The target is a DNA-binding protein from Betaproteobacteria.

Target sequence: MTTDQLAAISKNRPRLSTEELAVLLALRPQSIRKRYCQTGAYFCLRPVKLPNGRLMWPADSLEQLVEEAG

Starting nanobody, numbered sequentially along its chain: EVQLLESGGGLVQPGGSLRLSCAASGFTSGNYLSSWVRQAPGKGPEWVSGIFEAIGYPYYARSVEGRFTISRDNSKNTLYLQMNSLRAEDTAVYYCAKIDLLGGGGGGGSYDHRGQGTLVTVSS

Predicted complex (target, then binder):
Amino acid sequence: MTTDQLAAISKNRPRLSTEELAVLLALRPQSIRKRYCQTGAYFCLRPVKLPNGRLMWPADSLEQLVEEAG
Amino acid sequence: EVQLLESGGGLVQPGGSLRLSCAASGFTSGNYLSSWVRQAPGKGPEWVSGIFEAIGYPYYARSVEGRFTISRDNSKNTLYLQMNSLRAEDTAVYYCAKIDLLGGGGGGGSYDHRGQGTLVTVSS
Repeated sequence: MTTDQLAAISKNRPRLSTEELAVLLALRPQSIRKRYCQTGAYFCLRPVKLPNGRLMWPADSLEQLVEEAG
Repeated sequence: EVQLLESGGGLVQPGGSLRLSCAASGFTSGNYLSSWVRQAPGKGPEWVSGIFEAIGYPYYARSVEGRFTISRDNSKNTLYLQMNSLRAEDTAVYYCAKIDLLGGGGGGGSYDHRGQGTLVTVSS
């Protein structure tokens, strides 16, 4: 994770786009979208779908993923 | 084929230190979230620490923050947990676990791969 990525997480952002989440996890956005299309989620993360079809992920997504590993 | 092997546990006095190791084999190259989980006698599992391997950023449970350090040696595919200032309440069997963030998992479930665990006993 770059210093800029760490700063974005610590800013209490209200929600993350799929692209932003992908940057934070060092993934391509397609990898997240593929899992979402298959299961409705990305591991424990459940996005909110906006009226325009865009997905918005929890601001604390990395924390949720880490805690789900336990 | 995937294997995780924990080691480094033992008996230590309060205030002491131990370093746990988790050797991983059979994992494909990828983007993993690795973690340490502990289970004290008669209690359920408690998440301790995790690290996103691709970005190298660590996370800690509040009960261990400032005392434990998670790290990884990519060349040996080995995860470490340096435990300092140990207390009696840290007594538990410690397990490592890995989640493939790129992997298939049609159901989106919890990661179930654990090693056999290594016992840490903190007692005077």

All structures and binding effects described here are computed predictions that only experiments could confirm.

The first variant has threonine in place of Ile55, isoleucine in place of Tyr57 and glycine in place of Ser110. In the starting design, which is the initial reference, Ile55 grazes target Leu24, Ala26 and Leu62, Tyr57 has no stable contact, and Ser110 hydrogen-bonds to target Glu68. Computed binding is essentially unchanged, and the mutations are dropped. Thr55 still grazes Leu24 and Ala26, while Ile57 and Gly110 make no lasting contact. The lost hydrogen bond may contribute little, or the other mutations may offset its loss.

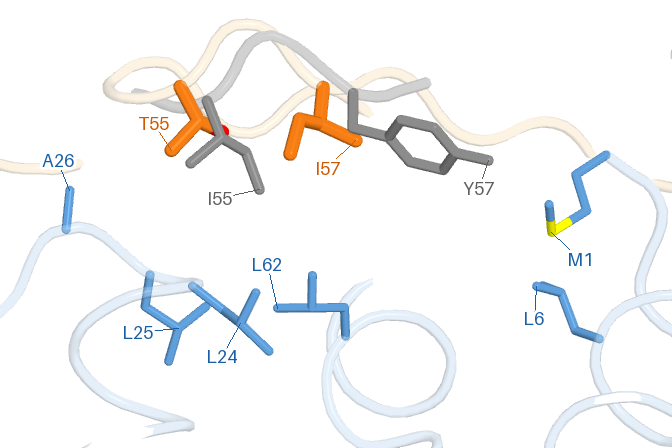
Threonine in place of Ile55 and isoleucine in place of Tyr57, with old side chains gray, new ones orange, and target Met1, Leu6, Leu24, Leu25, Ala26 and Leu62 blue. The close-ups each come from a single predicted structure, whose polar contacts are dashed; the text follows the consensus of the predictions, so the two can differ.

The next variant combines serine in place of Ile55, arginine in place of Tyr57 and tyrosine in place of Leu102. Of the original residues, only Leu102 packs firmly, against target Leu27. The variant ranks lower. It cannot be placed reliably on the target, so no single mutation or contact can be blamed.

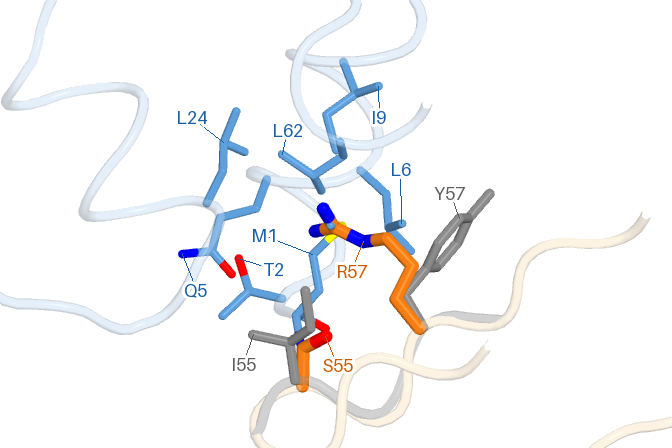
Arginine in place of Tyr57 and serine in place of Ile55, overlaid on the reference pose near target residues including Met1, Leu6, Leu24 and Leu62.

Proline in place of Gly56 alters a residue of the binder's CDR2 loop that has no stable target contact. Computed binding goes down, and the binding pose becomes uncertain. The loop may need a backbone conformation that glycine allows and the proline ring does not.

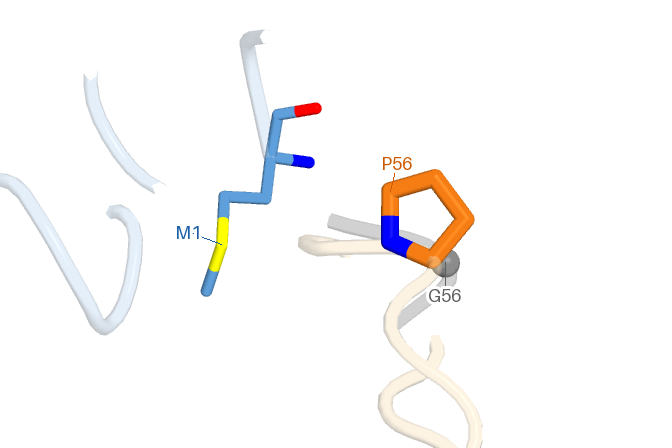
Proline in place of Gly56, overlaid on the reference pose near target Met1.

Aspartate in place of Leu102 changes the CDR3 residue that rests on target Leu27. The mutation is predicted to stabilize the complex, and this variant becomes the reference. Asp102 keeps the Leu27 contact and adds a hydrogen bond to target Ser31. The carboxylate probably helps by accepting a bond from the serine hydroxyl, which a leucine side chain cannot do.

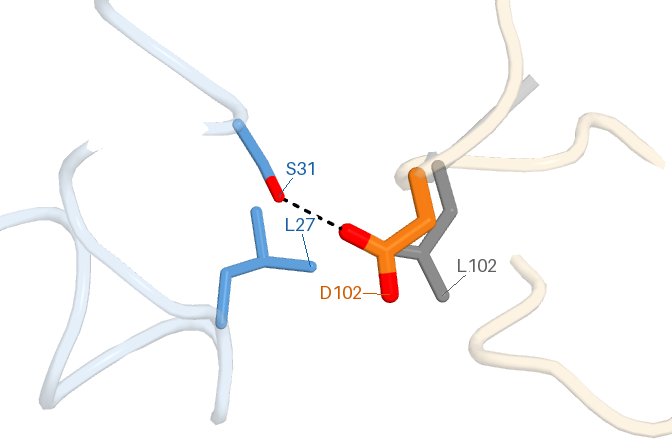
Aspartate in place of Leu102, beside target Leu27 and Ser31.

Aspartate in place of Phe52 replaces a CDR2 ring that packs against the target's helical residues Leu25, Leu62, Leu65 and Val66. This variant ranks lower than the reference. The nanobody adopts a different pose, in which Asp52 has no stable contact. A likely reason is that a charged group sheds water at a cost and finds no polar partner among these aliphatic side chains.

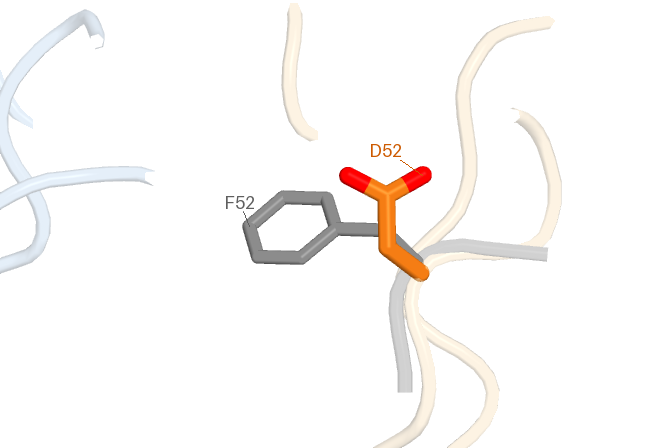
Aspartate in place of Phe52, with the reference binder overlaid on the new pose and no target residue near enough to draw.

Leucine in place of Ala54 enlarges a CDR2 side chain that lightly touches target Leu25 and Ala26. Computed binding goes down. Leu54 does pack against Ala26, so the contacts alone do not explain the decline.

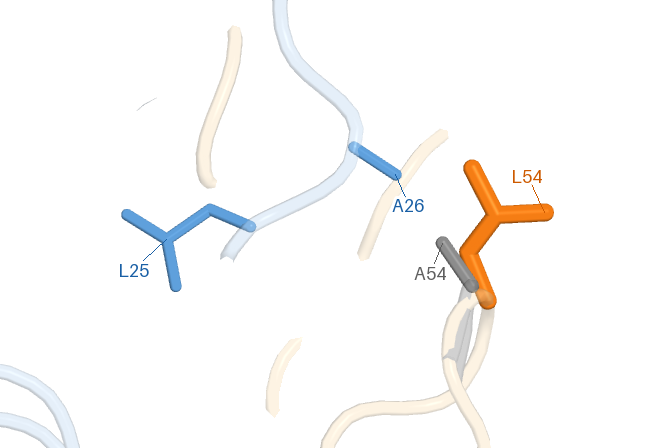
Leucine in place of Ala54, beside target Leu25 and Ala26.

Aspartate in place of Ala54 brings a charge to the same position at the edge of target Leu25 and Ala26. It is predicted to destabilize the complex greatly, and no reliable pose emerges. Together with the leucine result, this suggests that the site prefers a small residue, with an added penalty for a carboxylate near nonpolar side chains and backbone carbonyls.

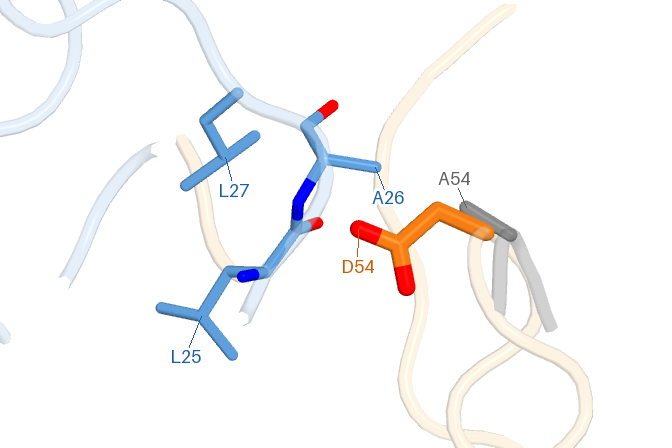
Aspartate in place of Ala54, overlaid on the reference pose near target Leu25, Ala26 and Leu27.

Arginine in place of Ile99 changes a CDR3 residue that lies against target Phe43 and Ala69. Computed binding goes up, and the mutation joins Asp102 in the reference. Arg99 retains both contacts and forms a salt bridge with target Glu68, while binder Tyr111 gains packing against target Arg35. Arginine seems to suit the site because its long aliphatic stem can do the work of isoleucine while its charged tip reaches the glutamate.

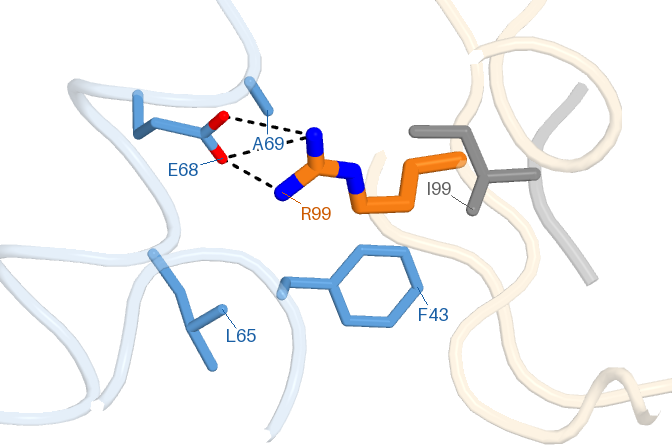
Arginine in place of Ile99, among target Phe43, Leu65, Glu68 and Ala69.

Threonine in place of Arg99 puts a short, neutral residue where the arginine spans target Phe43, Ala69 and Glu68. The variant ranks lower. Thr99 keeps only the Phe43 contact, and binder Tyr111 loses its packing against target Arg35 and Phe43. Both the missing salt bridge and the reduced packing probably contribute.

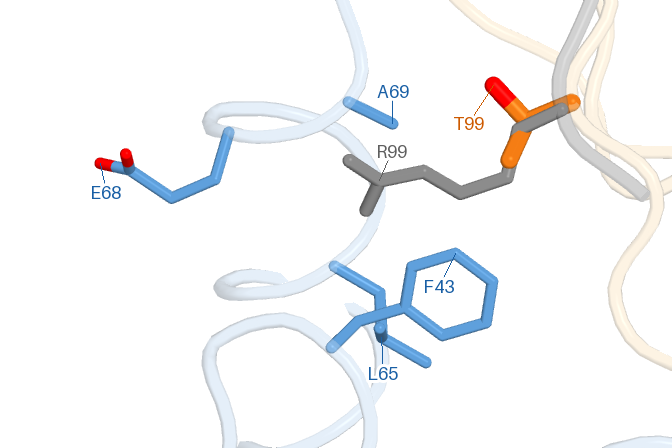
Threonine in place of Arg99, among target Phe43, Leu65, Glu68 and Ala69.

Alanine in place of Gly105 adds a methyl group in the glycine-rich stretch of CDR3, where Gly105 brushes target Arg35 and Gln38. The variant ranks about level with the reference and is not retained. Ala105 makes no stable contact, consistent with a position that contributes little to the interface.

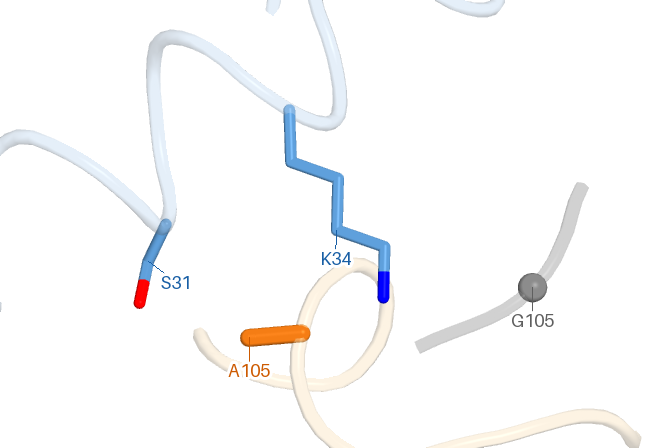
Alanine in place of Gly105, with the reference binder overlaid on the new pose near target Ser31 and Lys34.

Methionine in place of Phe52 offers a flexible nonpolar chain where the ring meets target Leu25, Leu62, Leu65 and Val66. The exchange is predicted to destabilize the complex. Met52 packs against Leu25 and Leu62 only, although binder Tyr60 gains a main-chain hydrogen bond with target Met1. Hydrophobicity alone appears insufficient, since methionine covers less of the patch than the ring does.

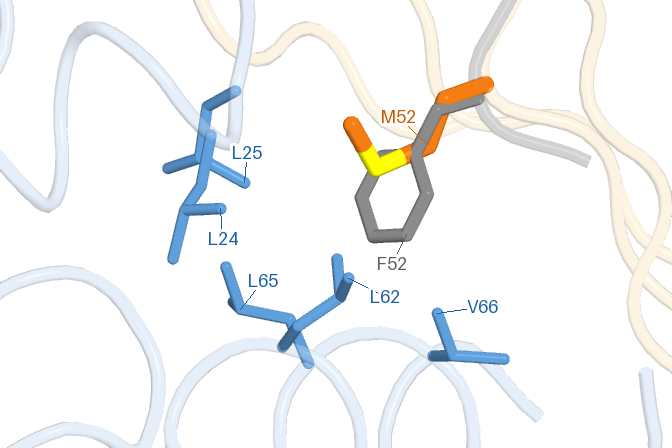
Methionine in place of Phe52, facing target Leu24, Leu25, Leu62, Leu65 and Val66.

Leucine in place of Arg99 returns a nonpolar residue to the position that contacts target Phe43 and Ala69 and pairs with Glu68. Computed binding goes down. The pose shifts, and Leu99 packs only against Phe43. Binder Tyr111 trades target Arg35 for Ala69, while binder Leu33 and Val37 lose their contacts with target Ala69 and Gly70, respectively. As with threonine, the result suggests that arginine's reach and charge matter here.

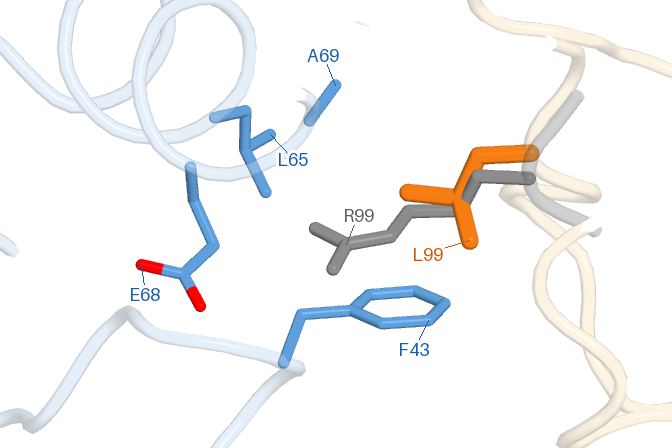
Leucine in place of Arg99, among target Phe43, Leu65, Glu68 and Ala69.

Another variant carries tryptophan in place of Asp102, glutamate in place of Tyr111 and valine in place of Asp112. In the reference, Asp102 engages target Leu27 and Ser31, Tyr111 lies against target Arg35 and Phe43, and Asp112 grazes Phe43. The combination ranks far lower. Trp102 only skims target Leu27, Arg28, Ser31 and Arg35, Glu111 has no stable contact, and Val112 just reaches target Ala69. Losing the Ser31 hydrogen bond along with the packing at both sites plausibly explains the drop, but the individual effects cannot be separated.

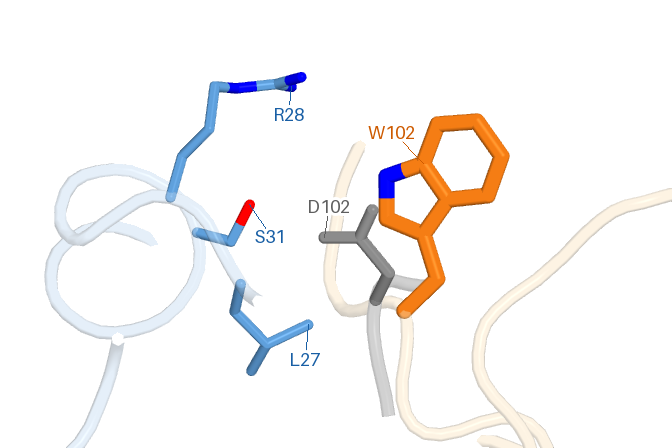
Tryptophan in place of Asp102, beside target Leu27, Arg28 and Ser31.

Tryptophan in place of Leu33, arginine in place of Pro58 and lysine in place of Arg99 are also tested together. Leu33 packs against target Leu65, Val66 and Ala69, Pro58 lightly touches target Met1, and Arg99 engages target Phe43, Glu68 and Ala69. Computed binding goes down sharply. Trp33 lacks the Leu65 contact, and Lys99 keeps the salt bridge and Phe43 but not Ala69. New hydrogen bonds link binder Arg58, Gly109 and Tyr111 to target Met1, Glu68 and Ala69, respectively, and binder Ile55 settles against target Ala26. In the binder's framework, however, Val37 loses target Gly70, and Trp47 loses both its hydrogen bond to the target Val66 backbone and its packing against Glu67. Disturbed contacts around the target's C-terminal helix may outweigh the gains, though no one mutation is shown to be responsible.

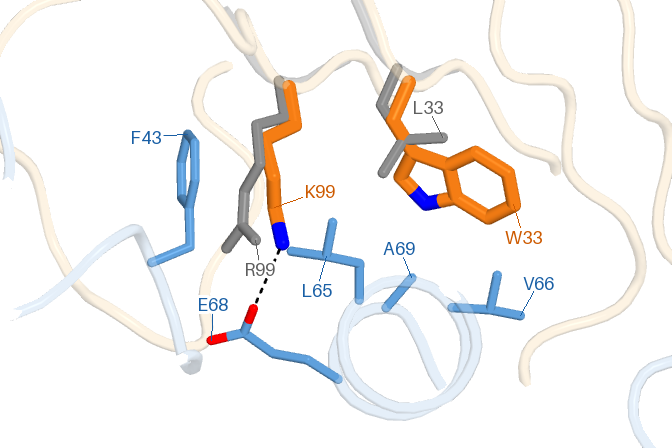
Lysine in place of Arg99 and tryptophan in place of Leu33, near target Phe43, Leu65, Val66, Glu68 and Ala69.

A CDR2 variant has threonine in place of Ile55, isoleucine in place of Tyr57 and isoleucine in place of Pro58. The original residues make only glancing contacts, Ile55 with target Leu24, Ala26 and Leu62, and the others with target Met1. This variant ranks higher, and all three mutations pass into the reference. Thr55 grazes Leu24 and Ala26, Ile57 grazes Leu24 and Leu62, and Ile58 has no stable contact. Binder Tyr59 regains the packing against Leu62 that it had in the starting design, so the benefit may come indirectly, from how the loop sits. Thr55 and Ile57 also appear in the neutral first variant, but with a different companion mutation and background, so the gain cannot be assigned to Ile58 alone.

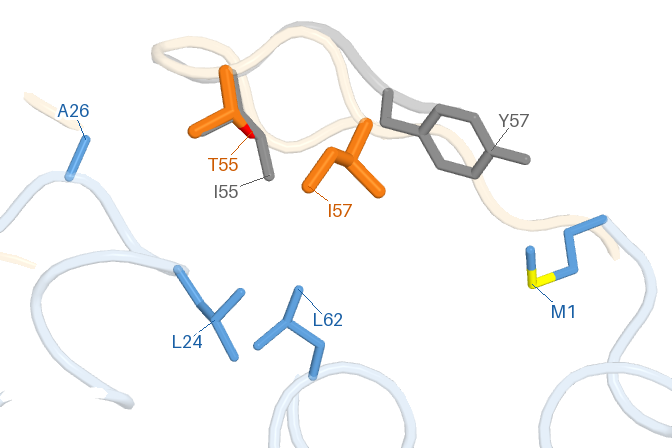
Threonine in place of Ile55 and isoleucine in place of Tyr57, near target Met1, Leu24, Ala26 and Leu62.

Glutamate in place of Asp102 lengthens the acidic side chain that rests on target Leu27 and hydrogen-bonds to Ser31. Computed binding holds about steady, and the reference keeps aspartate. Glu102 makes the same contacts, which suggests that the site accepts a carboxylate at either length.

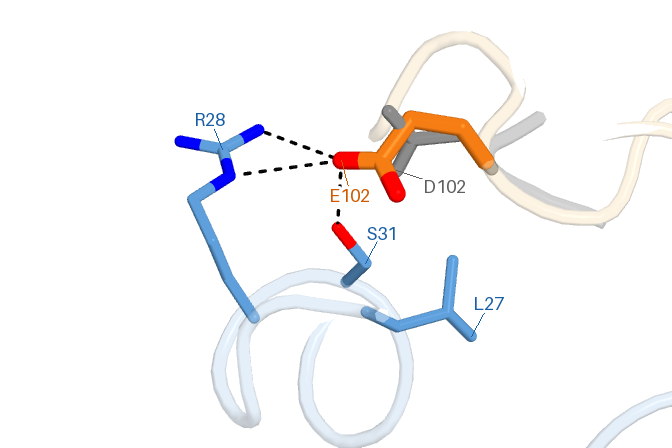
Glutamate in place of Asp102, beside target Leu27, Arg28 and Ser31.

Proline in place of Leu101 alters a CDR3 residue whose backbone hydrogen-bonds to target Tyr42. The mutation is predicted to destabilize the complex severely. Pro101 keeps that bond and packs against target Leu27, but binder Asn31, Arg99 and Tyr111 lose their packing against target Leu27, Ala69 and Arg35, respectively. The rigid ring probably reshapes the loop, gaining a local contact at the expense of those around it.

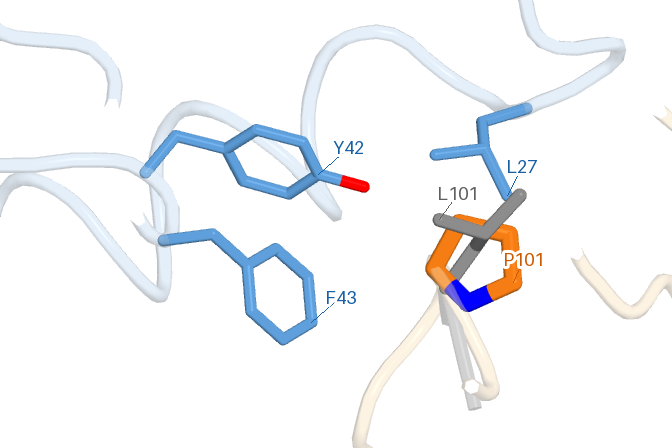
Proline in place of Leu101, near target Leu27, Tyr42 and Phe43.

Leucine in place of Phe52 sets a branched aliphatic residue where the ring covers target Leu25, Leu62, Leu65 and Val66. The variant ranks far lower. Leu52 reaches only Leu25, binder Tyr59 loses target Leu62 and Glu63, and binder Arg99 loses target Ala69. Taken with the aspartate and methionine results, this suggests that the broad aromatic ring is needed to span the patch.

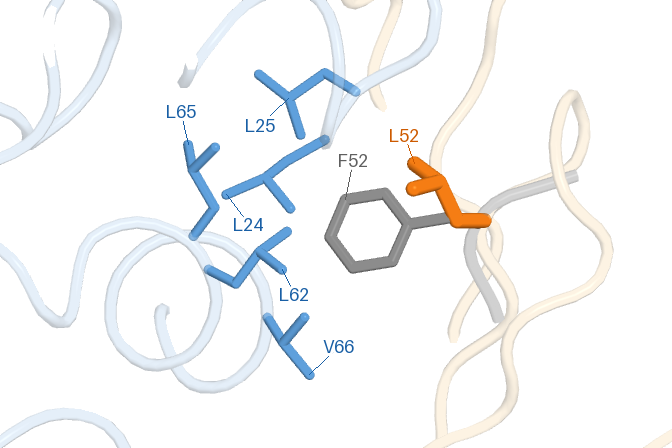
Leucine in place of Phe52, facing target Leu24, Leu25, Leu62, Leu65 and Val66.

The best design overall carries Thr55, Ile57, Ile58, Arg99 and Asp102. It ranks far higher than the starting nanobody, and its interface is predicted with confidence.

Final sequence: EVQLLESGGGLVQPGGSLRLSCAASGFTSGNYLSSWVRQAPGKGPEWVSGIFEATGIIYYARSVEGRFTISRDNSKNTLYLQMNSLRAEDTAVYYCAKRDLDGGGGGGGSYDHRGQGTLVTVSS

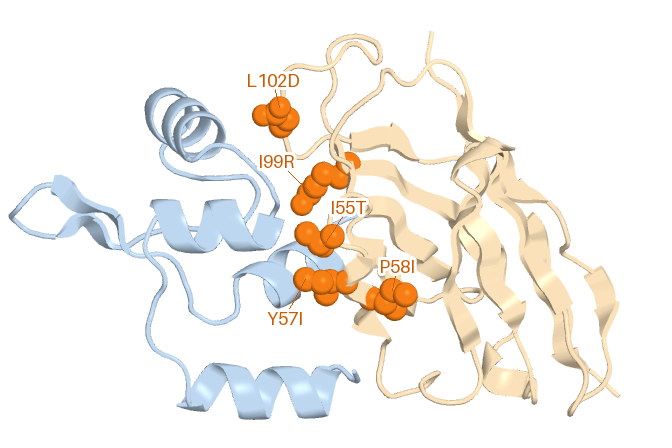
The whole final complex, with the target pale blue, the binder pale orange and the side chains that differ from the start shown as orange spheres.

The predictions favor a binder that covers the target's hydrophobic patch of Leu25, Leu62, Leu65 and Val66 and adds polar contacts around its rim. Binder Phe52 spans that patch, supported by Leu33, Trp47 and Tyr59 along the target's C-terminal helix. Hydrogen bonds to the target backbone come from binder Asn31 (to Leu25 and Ala26), Trp47 (to Val66) and the main chain of Tyr60 (to Met1).

In CDR3, position 99 does best with arginine, whose long, positive side chain packs against target Phe43 and Ala69 while pairing with Glu68. Position 102 favors aspartate or glutamate, either of which rests on target Leu27 and hydrogen-bonds to Ser31. Binder Tyr111 supplies aromatic packing against target Arg35 and Phe43, and the backbone of binder Leu101 bonds to target Tyr42. In CDR2, Thr55, Ile57 and Ile58 are favored as a set, despite little direct contact.

The predictions disfavor aliphatic or acidic replacements for the binder's Phe52, larger or acidic residues at position 54, shorter uncharged residues at position 99, and proline at position 56 or 101. They also argue against judging a mutation by its new contacts alone, since several variants gain a contact and still rank lower.